Editing a nanobody against the ribosomal silencing factor RsfS

The starting design was a 125-residue nanobody that sat with all three CDR loops against the bacterial ribosomal silencing factor RsfS, covering several strands and the loops beside them. Residues are numbered sequentially along each chain, not by an antibody scheme.

Target sequence: MEGAILARRIVDLLADRQAEDILLLDIGKVTLFADYFVIASAETTRQMRALCDALDSELAKDGITPYGREGEPDSGWILLDLGDVIVHIFAPDERNFYDLEGLYRAATPVVRIQ

Starting nanobody sequence: QVQLQESGGGLVQAGGSLRLSCAASGRIGSNFFMGWFRKAPGKEREFVAAIRLAIGKIYYADSVKGRFAFSRDNAKNTVYLQMNSLKPEDTAVYYCVAMSILVLLFGLGGGSQYWGQGTQVTVSS

In CDR1, S30 hydrogen-bonded to the backbone of target Y67, N31 hydrogen-bonded to target E70, and the binder's F33 lay against the target's F33. In CDR2, R52 formed a salt bridge with target D81 and a hydrogen bond to the backbone of target G83, A54 and I55 rested on target Y67, and Y59 covered target L32 and F33. CDR3 laid I101, L102, L104, L105 and F106 over a largely hydrophobic patch that included target F33, F37, W77 and L79.

Every structure and effect on binding here is a prediction model's presumably reasonable guess, and none was measured. Each variant was made from the running best and compared with it.

The first variant changed S to R at position 30 in CDR1, and predicted affinity stayed about level. Serine's hydrogen bond to the backbone of target Y67 disappeared, and arginine only grazed that residue, which suggests the bond contributed little. The starting design remained the running best.

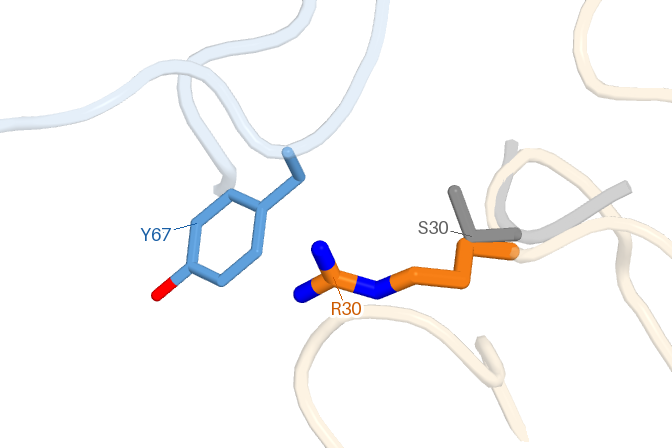
S to R at position 30 beside target Y67, with the old side chain gray, the new one orange and the target blue. These views use one predicted model apiece and draw its polar contacts as dashes; the description keeps to bonds found in a majority of the models.

Changing N to Y at position 31 also made little difference to predicted affinity. Tyrosine hydrogen-bonded to target E70 as asparagine had and added packing against target G68 and E70, while binder R52 gained a hydrogen bond to the backbone of target F33. The extra contacts brought no evident benefit, and the edit was not kept.

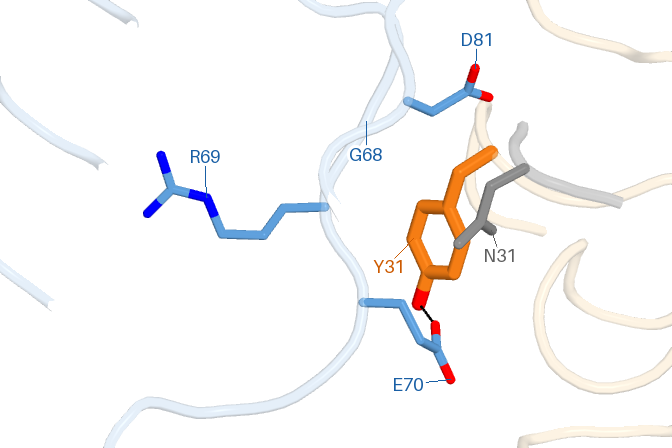
N to Y at position 31, with target G68, R69, E70 and D81.

An edit of I to L at position 101 in CDR3 gave a predicted gain. Isoleucine had rested on target L79, whereas leucine lay against target D81, and binder F106 picked up contact with target L103. The two side chains are equal in size but branch at different carbons, so leucine may have let the loop settle more comfortably on the strands. This variant became the running best.

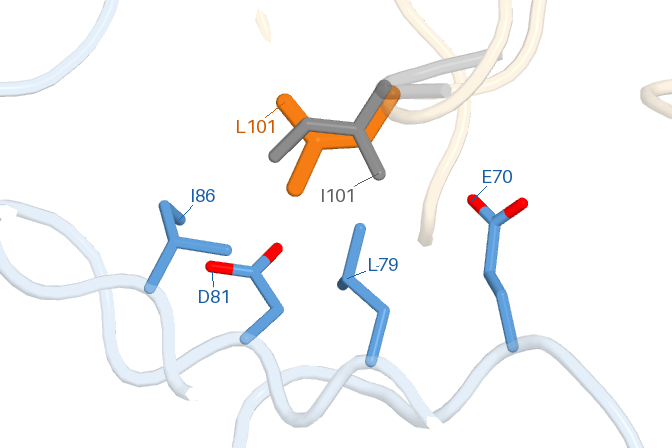
I to L at position 101, among target E70, L79, D81 and I86.

With F to Y at position 33 and L to Y at position 104 together, predicted affinity fell sharply. Both original binder residues had leaned on the target's F33, and the model could not place the variant reliably. Added hydroxyls or bulk may suit that nonpolar contact poorly, though the two edits were not separated. Both were dropped.

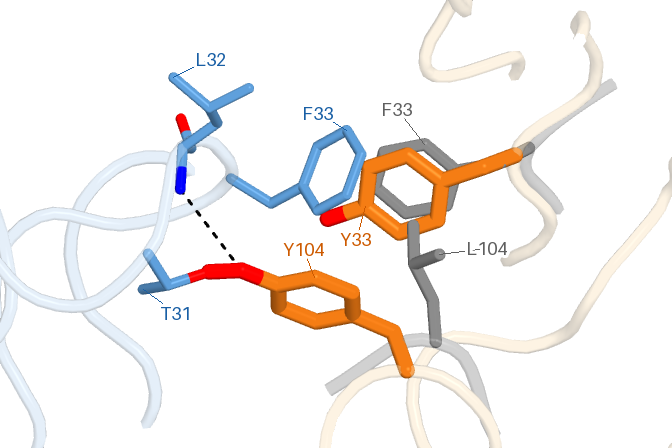
Binder edits F to Y at position 33 and L to Y at position 104, near target T31, L32 and F33.

The edit R to F at position 52 in CDR2 left the nanobody far less likely to bind, by the model. Arginine had paired with target D81 and hydrogen-bonded to the nearby target backbone. Phenylalanine can do neither, a plausible reason why no dependable binding arrangement emerged. Arginine stayed.

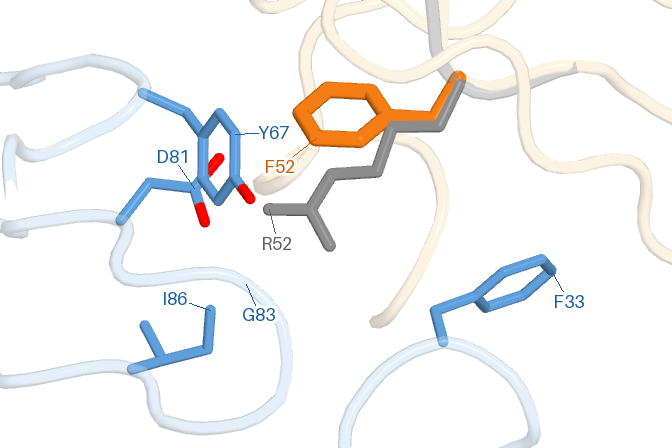
R to F at position 52, laid onto the earlier design's pose, with target F33, Y67, D81, G83 and I86.

N to Y at position 31 came up again, now alongside binder L101, and produced a predicted loss. In this background asparagine only brushed target Y67, R69 and E70. Tyrosine packed against target Y67 and G68, without the bond to E70 it had made earlier. These contacts do not clearly explain the loss, but an edit that was neutral in one background proved costly in another, and it was discarded.

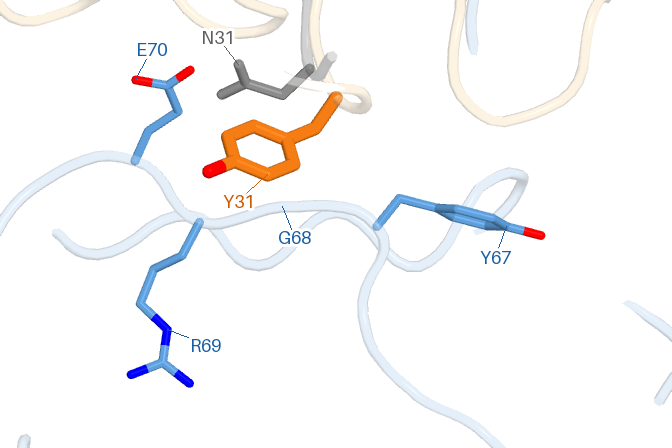
N to Y at position 31, beside target Y67, G68, R69 and E70.

Predicted affinity fell when I to D at position 55 was combined with L to G at position 105. Binder I55 had rested on target Y67, while L105 had contacted target F33 and F37 and hydrogen-bonded through its backbone to target Y104. The variant's placement was uncertain. Both edits removed hydrophobic surface that had faced aromatic rings, so either could have been responsible, and neither was kept.

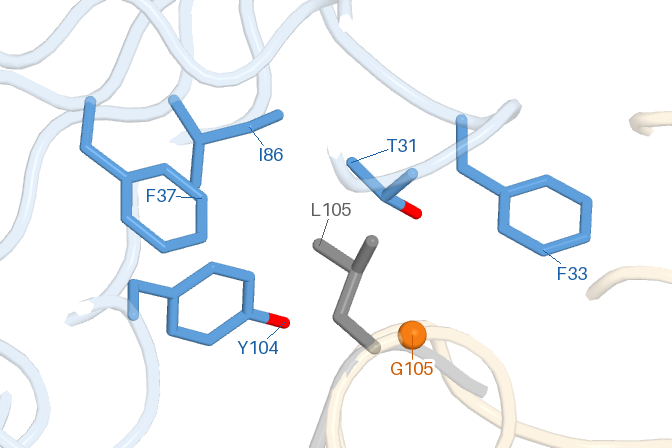
L to G at position 105, with target T31, F33, F37, I86 and Y104.

A pair of CDR2 edits, K to H at position 57 and Y to S at position 59, brought a large predicted loss. Binder K57 had been only just in reach of target D84, whereas Y59 had covered target L32 and F33. The model found no convincing complex. Removing the tyrosine ring seems the likelier cause, although no variant isolated it. The running best was unchanged.

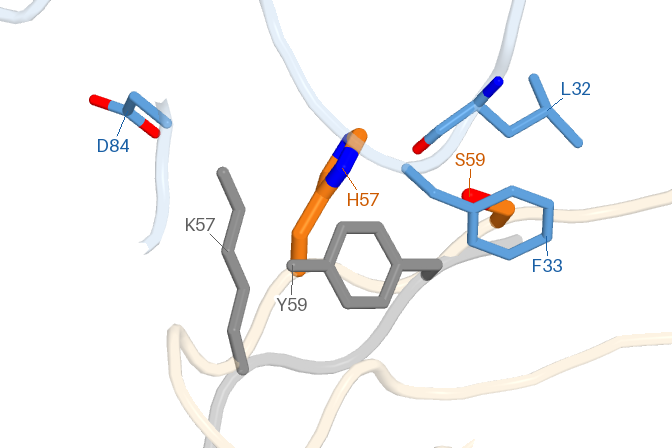
K to H at position 57 and Y to S at position 59, near target L32, F33 and D84.

After the edit L to K at position 102 in CDR3, predicted affinity rose. Leucine had packed against target W77. Lysine kept that contact, extended it to target E70 and L79, hydrogen-bonded to the backbone of W77, and bonded to E70 through its own backbone. Binder L101 also gained contact with target L79, while F106 lost target L103. Lysine's long carbon chain probably preserved the packing while its tip supplied a hydrogen bond donor. The new running best carried both L101 and K102.

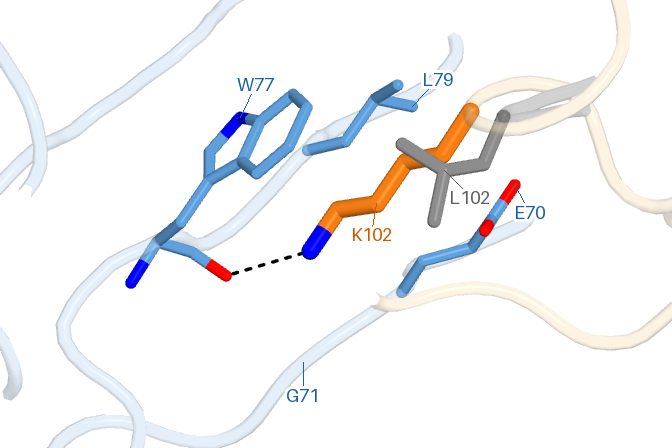
L to K at position 102, with target E70, G71, W77 and L79.

Combining A to W at position 54 with K to D at position 102 caused a steep fall in predicted affinity. The small alanine had sat against target Y67, lysine had spanned target E70, W77 and L79, and the variant had no trustworthy placement. Tryptophan may have crowded Y67, or the short, negative aspartate may have lost packing and repelled E70. Both edits were set aside.

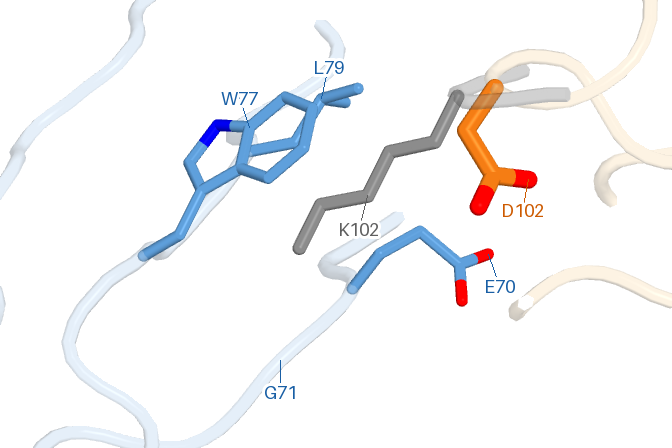
K to D at position 102, with target E70, G71, W77 and L79.

The variant with F to W at position 33 and L to Y at position 104 was less likely to bind, by the model, and was not kept. Both new rings still lay against the target's F33, as the old side chains had, so the contacts leave the loss unexplained. Tyrosine at binder position 104 had now appeared in two unfavorable pairs, but never alone.

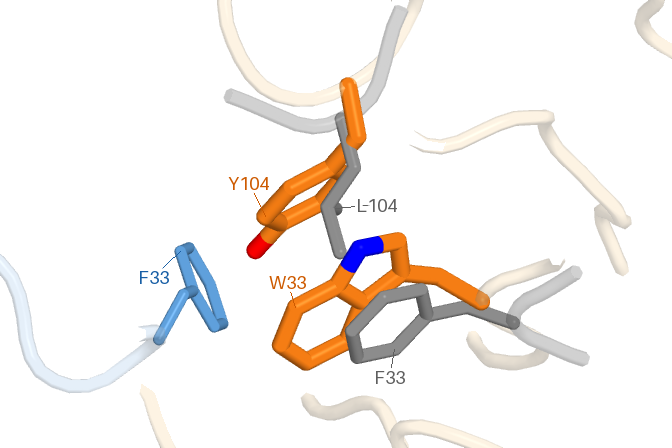
Binder edits F to W at position 33 and L to Y at position 104, around target F33.

L to H at position 101 together with L to N at position 104 led to a large predicted loss. Histidine kept leucine's contacts with target E70, L79 and D81 and added a hydrogen bond to D81, but asparagine hardly reached target F33. Binder F47 also lost target F33, and L105 lost target F37 and its backbone bond to target Y104. New contacts from binder Y59 and F106 apparently could not make up for the thinner hydrophobic packing. Neither edit was carried forward.

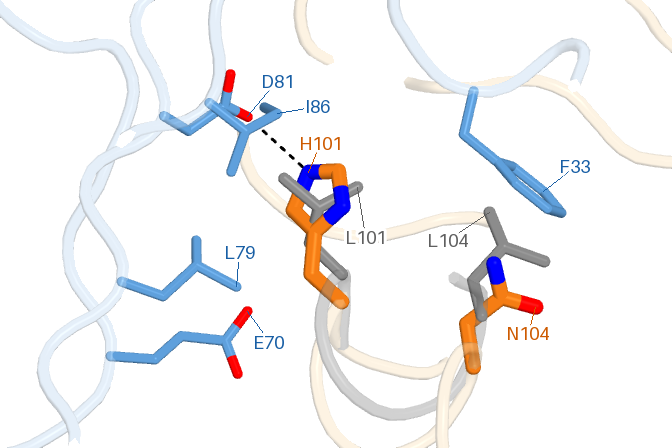
L to H at position 101 and L to N at position 104, with target F33, E70, L79, D81 and I86.

On its own, L to R at position 101 lowered predicted affinity. Arginine retained leucine's contacts and added a salt bridge to target D81 and hydrogen bonds to the backbones of target F33 and G83. However, binder R52 lost its hold on G83, and A54 came away from target Y67. The new arginine seems to have competed for a site that R52 already served. Leucine was retained.

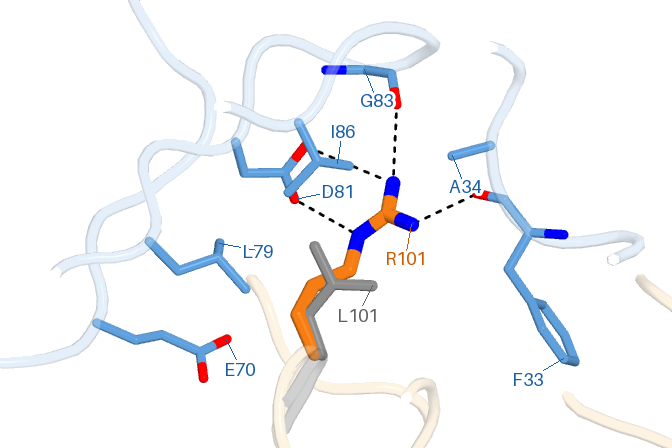
L to R at position 101, with target residues including F33, E70, L79, D81 and G83.

S to T at position 100 in CDR3 yielded a predicted gain. Threonine kept serine's hydrogen bond to target E70 and also packed against that residue, while binder L105 gained contact with target T31. The extra methyl group plausibly filled a little space without sacrificing the hydroxyl. T100 joined L101 and K102 in the running best.

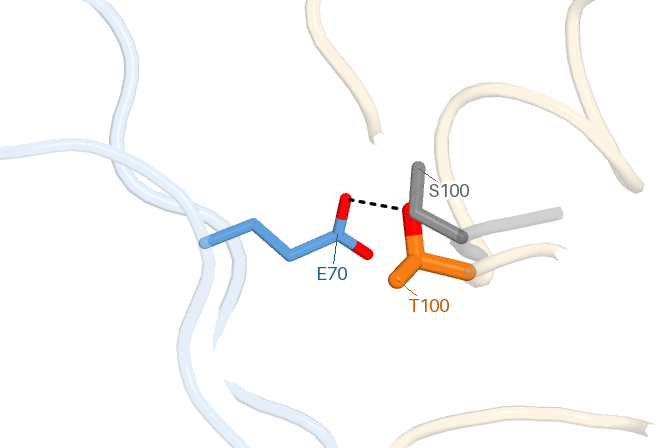
S to T at position 100, beside target E70.

With R to N at position 52, predicted affinity dropped a long way. Arginine had made its salt bridge to target D81 and hydrogen bonds to the backbones of target F33 and G83, whereas the shorter, neutral asparagine scarcely met D81. Taken with the phenylalanine result, this suggests that the site called for arginine's reach and charge, and that bulk or polarity alone was insufficient. The edit was rejected.

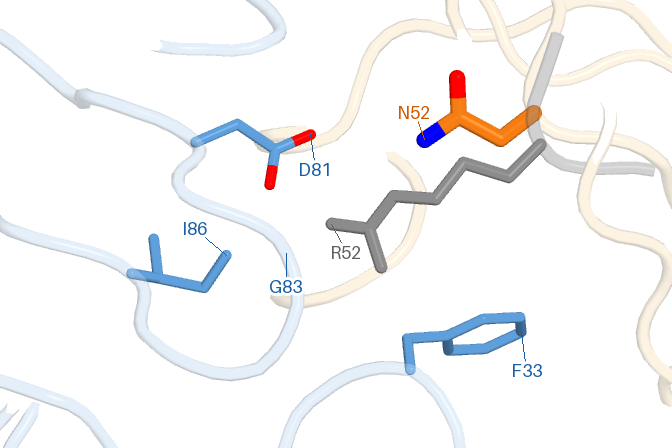
R to N at position 52, with target F33, D81, G83 and I86.

Two CDR3 edits, L to F at position 105 and L to P at position 108, made the nanobody more likely to bind, by the model. Phenylalanine gave up target T31 but kept target F33, F37 and the backbone bond to target Y104, and added target A34 and I86. Leucine at 108 had touched target W77 and Y98, whereas proline made no lasting contact. Elsewhere, binder K57 gained a salt bridge to target D84 and F106 traded target F37 for Y98, while T100 lost its hydrogen bond to target E70 and L101 lost target I86. The ring may have filled the hydrophobic patch better, or proline may have steadied the loop. Both edits entered the running best, with their separate effects unknown.

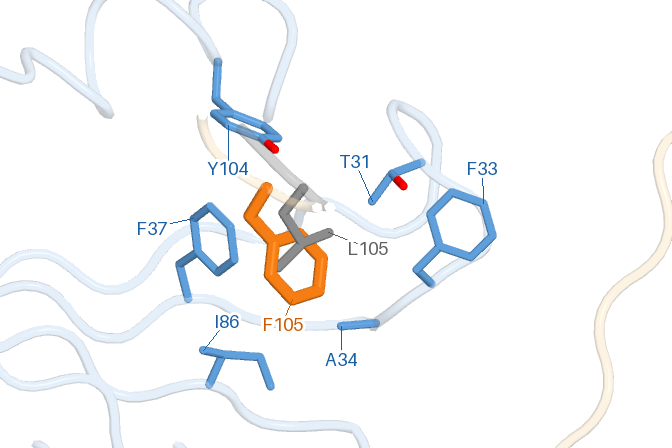
L to F at position 105, among target T31, F33, A34, F37, I86 and Y104.

Pairing R to F at position 52 with T to Y at position 100 resulted in a large predicted loss. Arginine had engaged target F33, D81 and G83, threonine had lain against target E70, and the model could not settle on a placement for the variant. The edit at position 52 had already been very costly alone, so little can be inferred about the tyrosine. Neither edit was kept.

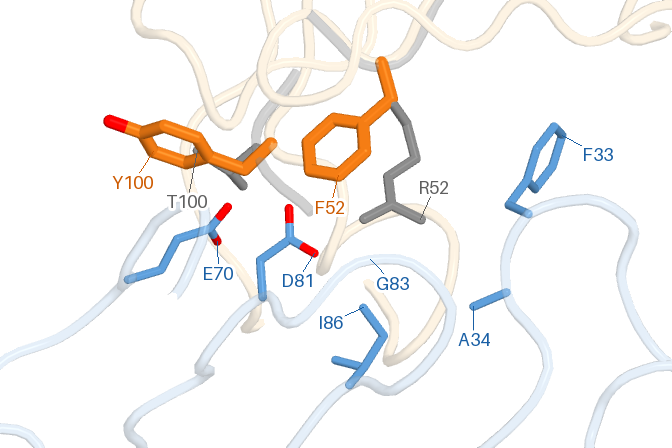
R to F at position 52 and T to Y at position 100, laid onto the earlier design's pose, with target F33, A34, E70, D81, G83 and I86.

The best design overall carried S to T at position 100, I to L at position 101, L to K at position 102, L to F at position 105 and L to P at position 108, all in CDR3. Its predicted affinity was far above that of the starting design, and its interface was modelled with confidence.

Final nanobody sequence: QVQLQESGGGLVQAGGSLRLSCAASGRIGSNFFMGWFRKAPGKEREFVAAIRLAIGKIYYADSVKGRFAFSRDNAKNTVYLQMNSLKPEDTAVYYCVAMTLKVLFFGPGGGSQYWGQGTQVTVSS

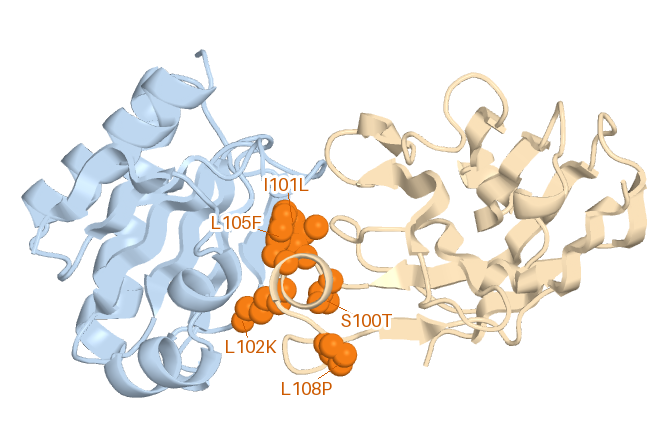
The final complex, with the target pale blue, the binder pale orange and the side chains that differ from the start as orange spheres.

Against this face of RsfS, the predictions favor an arginine at binder position 52 that reaches target D81 and the backbones of target F33 and G83. They also favor hydrophobic cover around target L32, F33 and F37, supplied here by binder F33, F47, Y59, L104 and F105, with A54 and I55 against target Y67 and F106 against target W77, Y98 and L100. Along the strands bearing target E70, W77 and L79, the preferred binder residues were a small threonine at 100, a nonpolar leucine at 101 and a long, positive lysine at 102.

The predictions argue against replacing binder R52 or adding a competing arginine at 101, and they give no support to tyrosine at 31. On the weaker evidence of paired edits, they also discourage larger or more polar residues at binder positions 33 and 104, small ones at 59 and 105, bulk at 54, and negative charge at 55 or 102.